The target was a sigma-70 family RNA polymerase sigma factor from Clostridium.

Target sequence: MNNIKLKILNFKCNDEDYLINKAIYGDKQSFSELIKKHKGYLYRTAYSYVKNEDYALEILQECTYRALLNIGKLKNSNYFKTWITRIIINCSIDFINKDSKVVQFNDEVVTNYEEAYLEEKLDLYNAMIC

Starting nanobody, numbered sequentially rather than by an antibody scheme: QVQLQESGGGLVQPGGSLRLSCAASGSTSPDSFFGWYRQTPGNQRELVATIFTPYLLMYADSLKGRFTISRENAENTVYLQMNSLKPEDTAIYYCKYKQEVSGGRLADYWGQGTQVTVSS

A model of the two together, with the target as the first chain:
């Protein structure tokens, strides 16, 4: 069960919390590092929707744009993973709707995201302040 | 009211190199993304590379290691260094520029394209 390990890590100061907070206040280098750290996950998520490398990269680019414009509204750094996950999924769905001949929905992908999203919410970092 | 000027395309032998450039002028913003796309006849444009800062850039996996995107911070100019070119790289290369405009809206601008031809 990985939840116990995540809760223990959640009570420790880590580099990601510092990056998230700096990015929230407009530091673009920290924002870029955050995206770089999550790029593989975001790419795989988009790829699961579209099953196409070029489309997944386009979705990742759009997600990056939306995240840049809105990260300053993120009130709690502990929600970053959940927050960015919603953006990549919304970008993926928007892409599918724009190009309806490219992709068919996969129920397995949607279910896996909802389960991961719920688990991420349970791992909140309420007391991690450095 | 952003205009893009692409340059650097041309004819090159396999194994050769080219450096594409794209300069954005007009009502530009330092908070902007550049991308290079390419298109072969009968196909959709495909992403080659994008850049926001020197620390946030992306490449199509098939091109990683041969192409390098870079950007001059003081100017809205982006470069695509293309090395070890192959006949399969023959395409029209398009510059894309994206910035936030008034009211929080996003605006996309495309260049006219520059032809890259790799042949013996």
């Amino acid at each position: 069960m990985n939840n116990i390990k995540l809760k223990i890590l959640n009570f420790k100061c880590n580099d990601e919390d510092y990056l998230i907070n700096k990015a929230i206040y407009g530091d673009k280098q920290s924002f870029s590092e955050l995206i770089k750290k999550h790029k593989g996950y975001l790419y795989r998520t988009a790829y699961s929707y579209v099953k196409n490398e070029d489309y997944a990269l386009e979705i990742l680019q759009e997600c990056t744009y939306r995240a840049l414009l809105n990260i300053g509204k993120l009130k709690n750094s502990n929600y970053f993973k959940t927050w960015i996950t919603r953006i990549i999924i919304n970008c993926s769905i928007d892409f599918i709707n724009k190009d309806s001949k490219v992709v068919q929905f996969n129920d397995e992908v949607v279910t896996n995201y909802e389960e991961a999203y719920l688990e991420e919410k349970l791992d909140l970092y309420n007391a991690m302040i450095c | 009211q952003v205009q893009l000027q692409e340059s650097g395309g041309g004819l090159v032998q396999p194994g050769g190199s080219l450096r594409l450039s794209c300069a954005a002028s007009g009502s530009t913003s330092p908070d902007s993304f550049f991308g290079w796309y390419r298109q072969t006849p009968g196909n959709q444009r495909e992403l080659v590379a994008t850049i926001f800062t020197p620390y946030l850039l992306m490449y199509a996996d098939s091109l990683k290691g041969r192409f390098t995107i870079s950007r001059e911070n003081a100017e809205n100019t982006v470069y695509l260094q293309m090395n070890s070119l192959k006949p399969e790289d023959t395409a029209i290369y398009y510059c894309k520029y994206k910035q936030e405009v008034s009211g929080g809206r996003l605006a996309d601008y495309w260049g006219q394209g520059t032809q890259v031809t790799v042949s013996s």

None of these binders was made or assayed; all structures and outcomes are predictions.

## Variant 1: Y55R+L106K

Y55R in CDR2 and L106K in CDR3 together were predicted to be severely damaging. In the starting binder, Y55 had rested against target Q29 and L106 against target L69. With positive charges in place of both side chains, no reliable binding pose emerged, and the damage could not be assigned to either edit. The starting design remained the incumbent.

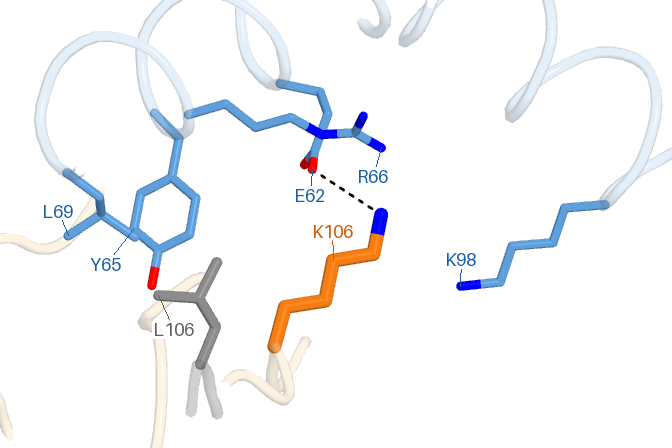
L106K near target E62, Y65, R66 and L69, with the old side chain in gray, the new one in orange and target residues in blue. The close-ups each come from a single predicted structure, whose polar contacts are dashed; the text goes by what most predictions agree on, which may be fewer bonds.

## Variant 2: F33A

The CDR1 edit F33A made the modelled interaction much stronger. The phenylalanine had lain across target T64, Y65 and L68, whereas alanine touched only Y65. Binder Y55 gained contact with target K28, and binder F52, previously against target L68, now met Q61, T64 and Y65. The bulky ring at 33 may therefore have kept neighboring residues from settling onto the target's helices. F33A was carried forward.

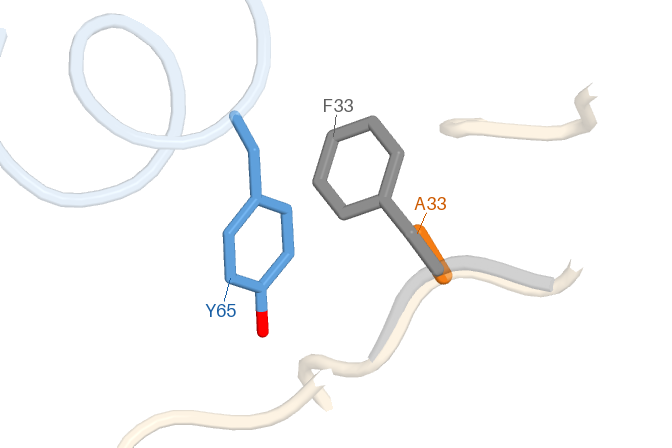
F33A beside target Y65, with the old binder superimposed on the new pose.

## Variant 3: F52W+Y55H

With F52W+Y55H in CDR2, the binder greatly underperformed the incumbent in silico. W52 covered the same target residues as phenylalanine: Q61, T64 and Y65. H55 kept a backbone hydrogen bond to target K36 but lost the tyrosine's packing against K28 and Q29. Binder T53 also parted from target L68, and binder L56 from target K36. The larger ring at 52 may have displaced the loop, or the smaller ring at 55 may have supported it less well. Neither edit was kept.

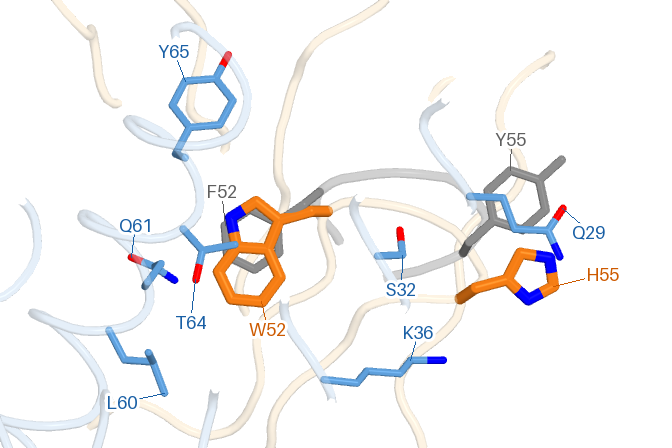
F52W+Y55H among target Q29, K36, Q61, T64 and Y65.

## Variant 4: G103E

G103E, in CDR3, was predicted to be advantageous. Glycine had made no consistent contact with the target, while glutamate formed a salt bridge with target K73. The gain probably came from pairing opposite charges without giving up an existing contact. The design carrying F33A+G103E became the incumbent.

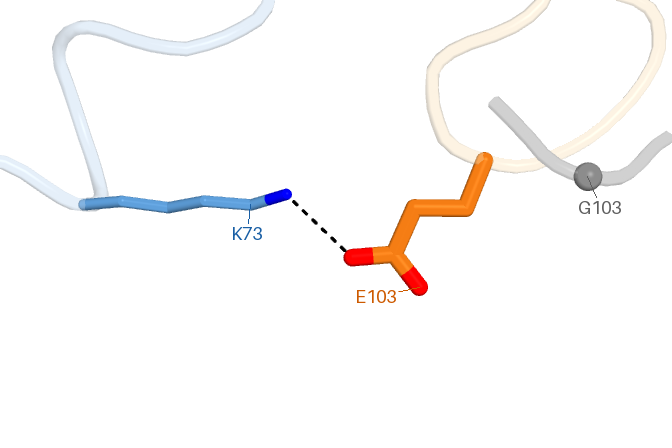
G103E and target K73.

## Variant 5: D31E+L56Y

The modelled interaction became far weaker with D31E in CDR1 and L56Y in CDR2. The longer acid at 31 kept its backbone hydrogen bond to target Y65 and added a salt bridge with target K28. Binder L56 had nestled among target F31, S32, I35 and K36; tyrosine lost F31 and reached T64 instead. Meanwhile, binder M58 exchanged target T64 for L57. A poor fit of tyrosine in the leucine's site plausibly outweighed the new salt bridge, although neither edit was examined alone. Both were discarded.

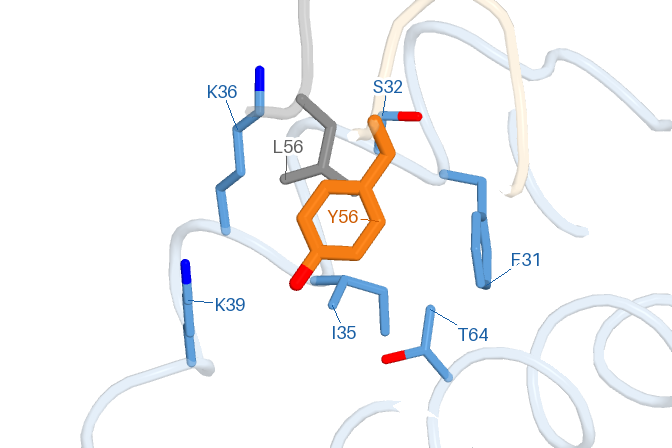
L56Y among target F31, S32, I35, K36 and T64.

## Variant 6: Y55F

On its own, the CDR2 edit Y55F underperformed in silico. Phenylalanine preserved the packing against target K28 and Q29 and the backbone hydrogen bond to K36, but the binder's pose shifted. These contacts did not explain why removing the hydroxyl carried a cost. The incumbent kept its tyrosine.

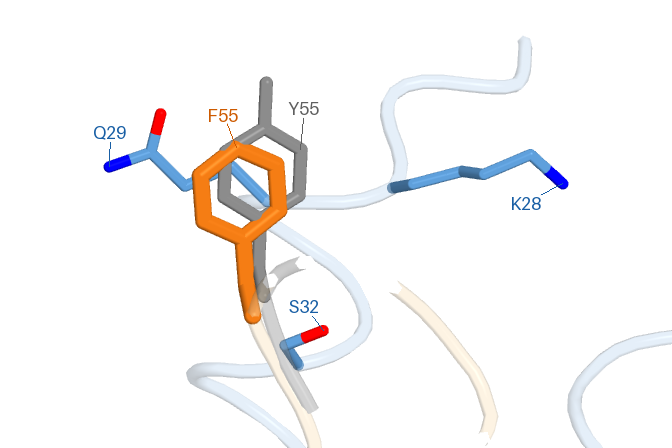
Y55F beside target K28, Q29 and S32.

## Variant 7: E100F

A strongly damaging effect was predicted for E100F in CDR3. Both glutamate and phenylalanine lay against target L69, so the hydrophobic ring found no new partner. In addition, the salt bridge between binder E103 and target K73 disappeared, suggesting that the ring disturbed the loop beyond its own position. The edit was dropped.

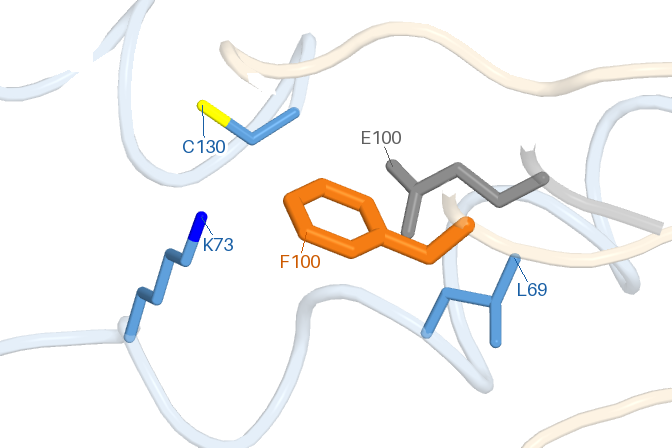
E100F with target L69, K73 and C130.

## Variant 8: D31R

Reversing a CDR1 charge with D31R weakened the modelled interaction. Arginine retained the backbone hydrogen bond to target Y65, and it also leaned on target L69 and hydrogen-bonded to that residue's backbone. The added contacts did not account for the decline. One possibility was that a positive charge suited the neighborhood of target K28 less well than aspartate did. Binder D31 stayed.

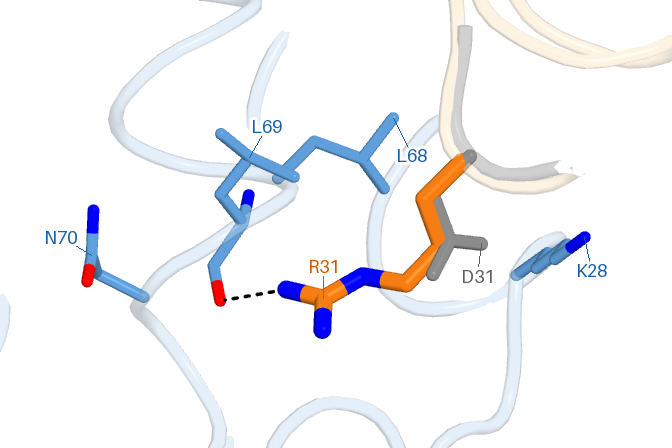
D31R near target K28, L68, L69 and N70.

## Variant 9: E100R+L106M

The CDR3 pair E100R+L106M underperformed the incumbent in silico. R100 still touched target L69 and added hydrogen bonds to its backbone and to N70, but it brought a positive charge close to target K73. At binder position 106, methionine kept the leucine's contact with target R66 while trading Y65 for L69.

Farther away, binder T50 gained contact with target Y65, binder D31 lost its backbone hydrogen bond to that residue, and framework Y37 lost both its hydrogen bond and its packing with target E58. Repulsion and these distant losses probably outweighed the gains, though each edit's share was unresolved. The incumbent was unchanged.

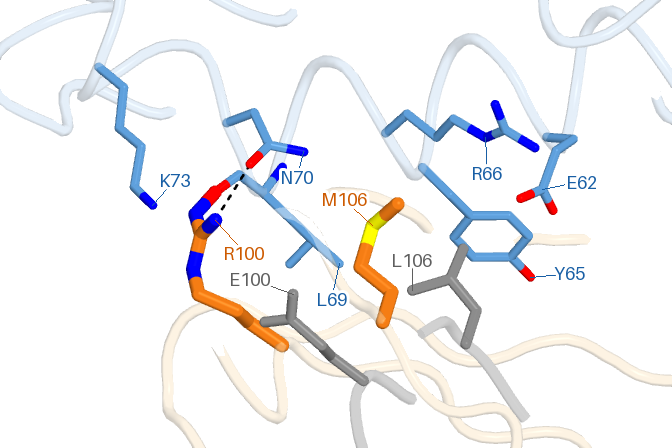
E100R+L106M with target Y65, R66, L69, N70 and K73.

## Variant 10: K98E

K98E, near the base of CDR3, was predicted to be highly damaging. The lysine had formed a salt bridge with target E62 and lain against target Y65. With glutamate, the binder could no longer be placed on the target with confidence. Most likely, the edit turned an important attraction to target E62 into repulsion. Lysine was retained.

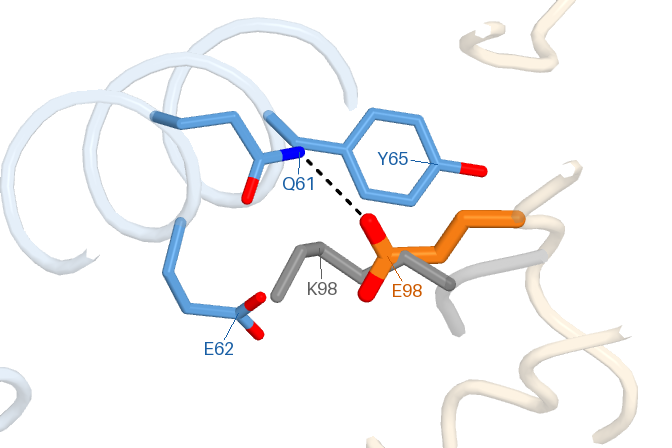
K98E near target Q61, E62 and Y65.

## Variant 11: F52S+Y55L

In CDR2, F52S+Y55L was predicted to be tolerated, leaving the variant about level with the incumbent. Where F52 had pressed against target Q61, T64 and Y65, serine only grazed Q61, Y65 and L68. L55 kept contact with target Q29 and the backbone hydrogen bond to K36, but lost K28. Binder L56 also withdrew from target S32 and K36, and binder Y37 lost its hydrogen bond to target E58.

New CDR3 contacts may have compensated: binder E100 and Y109 hydrogen-bonded to target Y113 and E108, respectively, and binder R105 met target V110. The two aromatic rings thus appeared replaceable in this combination, but with no net gain the edits were not adopted.

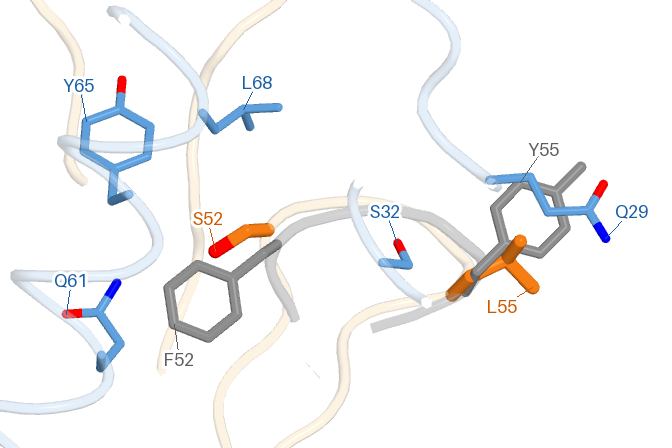
F52S+Y55L near target Q29, Q61, Y65 and L68, with the old binder overlaid on the new pose.

## Variant 12: L106D

The modelled interaction grew weaker with L106D in CDR3. Leucine had contacted target Y65 and R66; aspartate kept only Y65 and sat close to the negatively charged target E62. The salt bridge from binder K96 to target E58 was lost as well. An acid seemed poorly suited to this acidic stretch of helix, and leucine stayed.

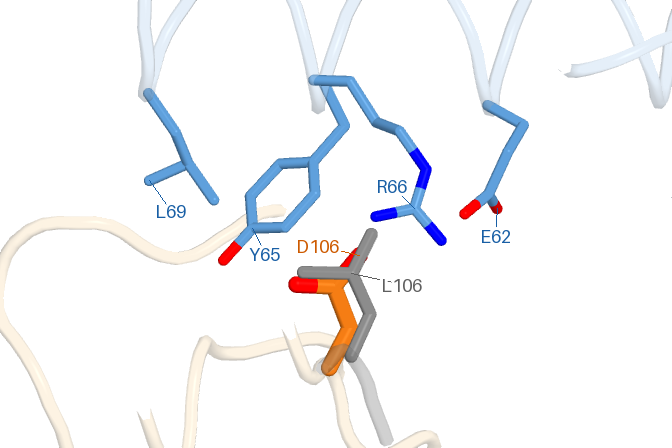
L106D beside target E62, Y65, R66 and L69.

## Variant 13: V101I+G104Y

Carrying V101I+G104Y in CDR3, the binder outperformed the incumbent in silico. V101 had lacked a stable partner, whereas the longer isoleucine reached V110 on a target strand. G104 had only brushed target R66. Tyrosine packed against target Y113 and E115, hydrogen-bonded to E115, and made a backbone-to-backbone hydrogen bond with Y113. The gain probably came from extending the interface onto this strand and the adjoining loop, though neither edit could be credited separately. Both joined F33A+G103E in the new incumbent.

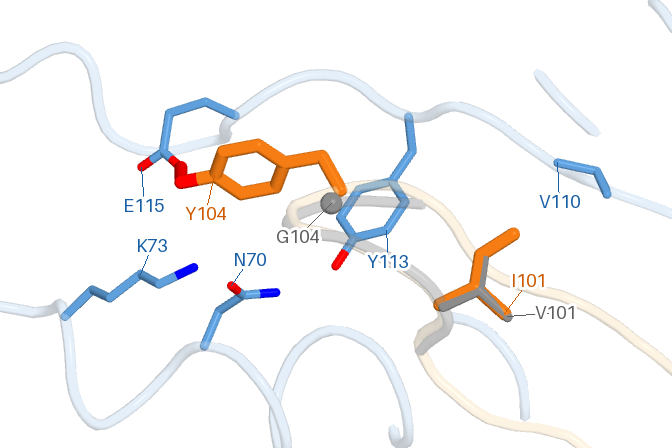
V101I+G104Y with target V110, Y113 and E115, the old binder superimposed on the new pose.

## Variant 14: R105V

The CDR3 edit R105V was predicted to be damaging. Arginine had hydrogen-bonded to target N112, while valine made no lasting contact. Its neighbors suffered too: binder I101 left target V110, and binder Y104 lost its hydrogen bonds to target Y113 and E115. The long polar side chain may have helped hold the loop in place in a way that short, branched valine could not. The incumbent stood.

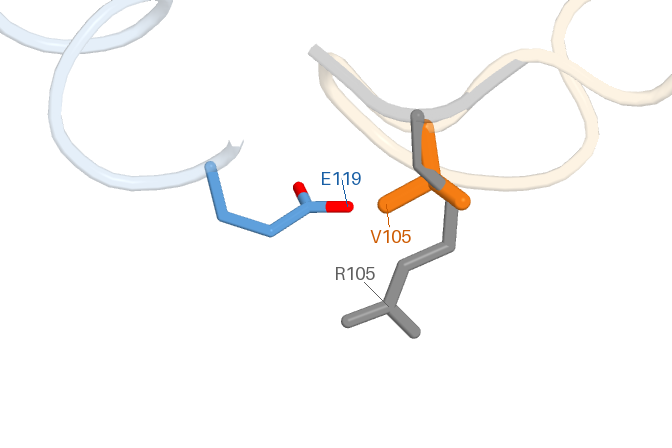
R105V and target E119, with the old binder overlaid on the new pose.

## Variant 15: Y104E

Y104E, also in CDR3, gave a weaker modelled interaction. The tyrosine's packing and hydrogen bonds with target Y113 and E115 vanished, and glutamate made only a glancing contact with target K73. This supported the inference that the aromatic side chain helped secure the target loop. The edit was not kept.

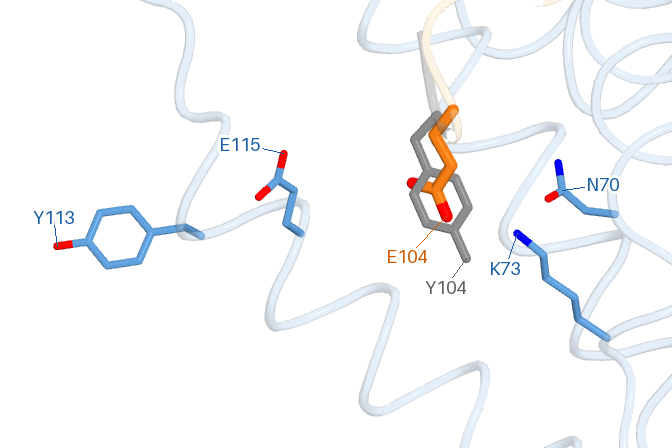
Y104E near target N70, K73, Y113 and E115.

## The resulting design and the target's preferences

The best design overall was variant 13, which carried F33A+V101I+G103E+G104Y. It far outperformed the starting nanobody in silico, and its interface was predicted with confidence.

Final sequence: QVQLQESGGGLVQPGGSLRLSCAASGSTSPDSAFGWYRQTPGNQRELVATIFTPYLLMYADSLKGRFTISRENAENTVYLQMNSLKPEDTAIYYCKYKQEISEYRLADYWGQGTQVTVSS

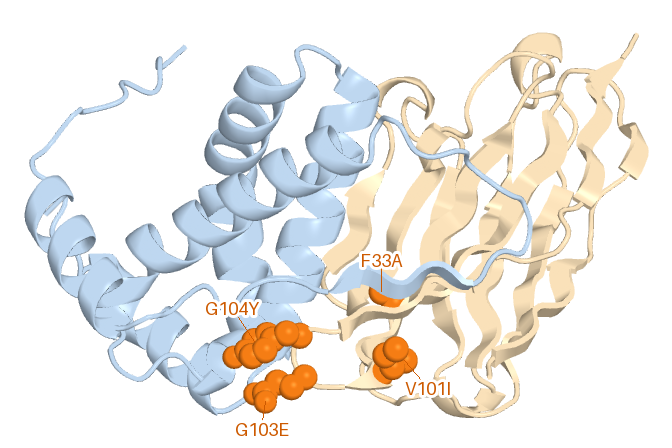
The whole final complex, with the target in pale blue, the binder in pale orange and side chains that differ from the start as orange spheres.

Along the target helix bearing E58, E62 and Y65, the predictions favored complementary charge and modest bulk. Binder K96 and K98 paired with target E58 and E62, respectively, framework Y37 hydrogen-bonded to target E58, and a small A33 and a nonpolar L106 from the binder lay against target Y65. In CDR2, the favored design kept hydrophobic F52 and M58 on that helix, with Y55 and L56 on the target helix running through K28 to K36. In CDR3, the predictions favored an acid at 103 for target K73, together with aliphatic I101, aromatic Y104 and hydrogen-bonding R105 for the target segment from V110 to E115. Binder L106 and D108 added backbone pairing with target T111 and V109.

The predictions disfavored phenylalanine at binder positions 33, 55 and 100, acids at 98, 104 and 106, arginine at 31 and valine at 105. Larger rings at 52 and 56 and positive charges at 55, 100 and 106 also appeared in variants predicted to bind more weakly, but only alongside another edit, so the case against each was less certain.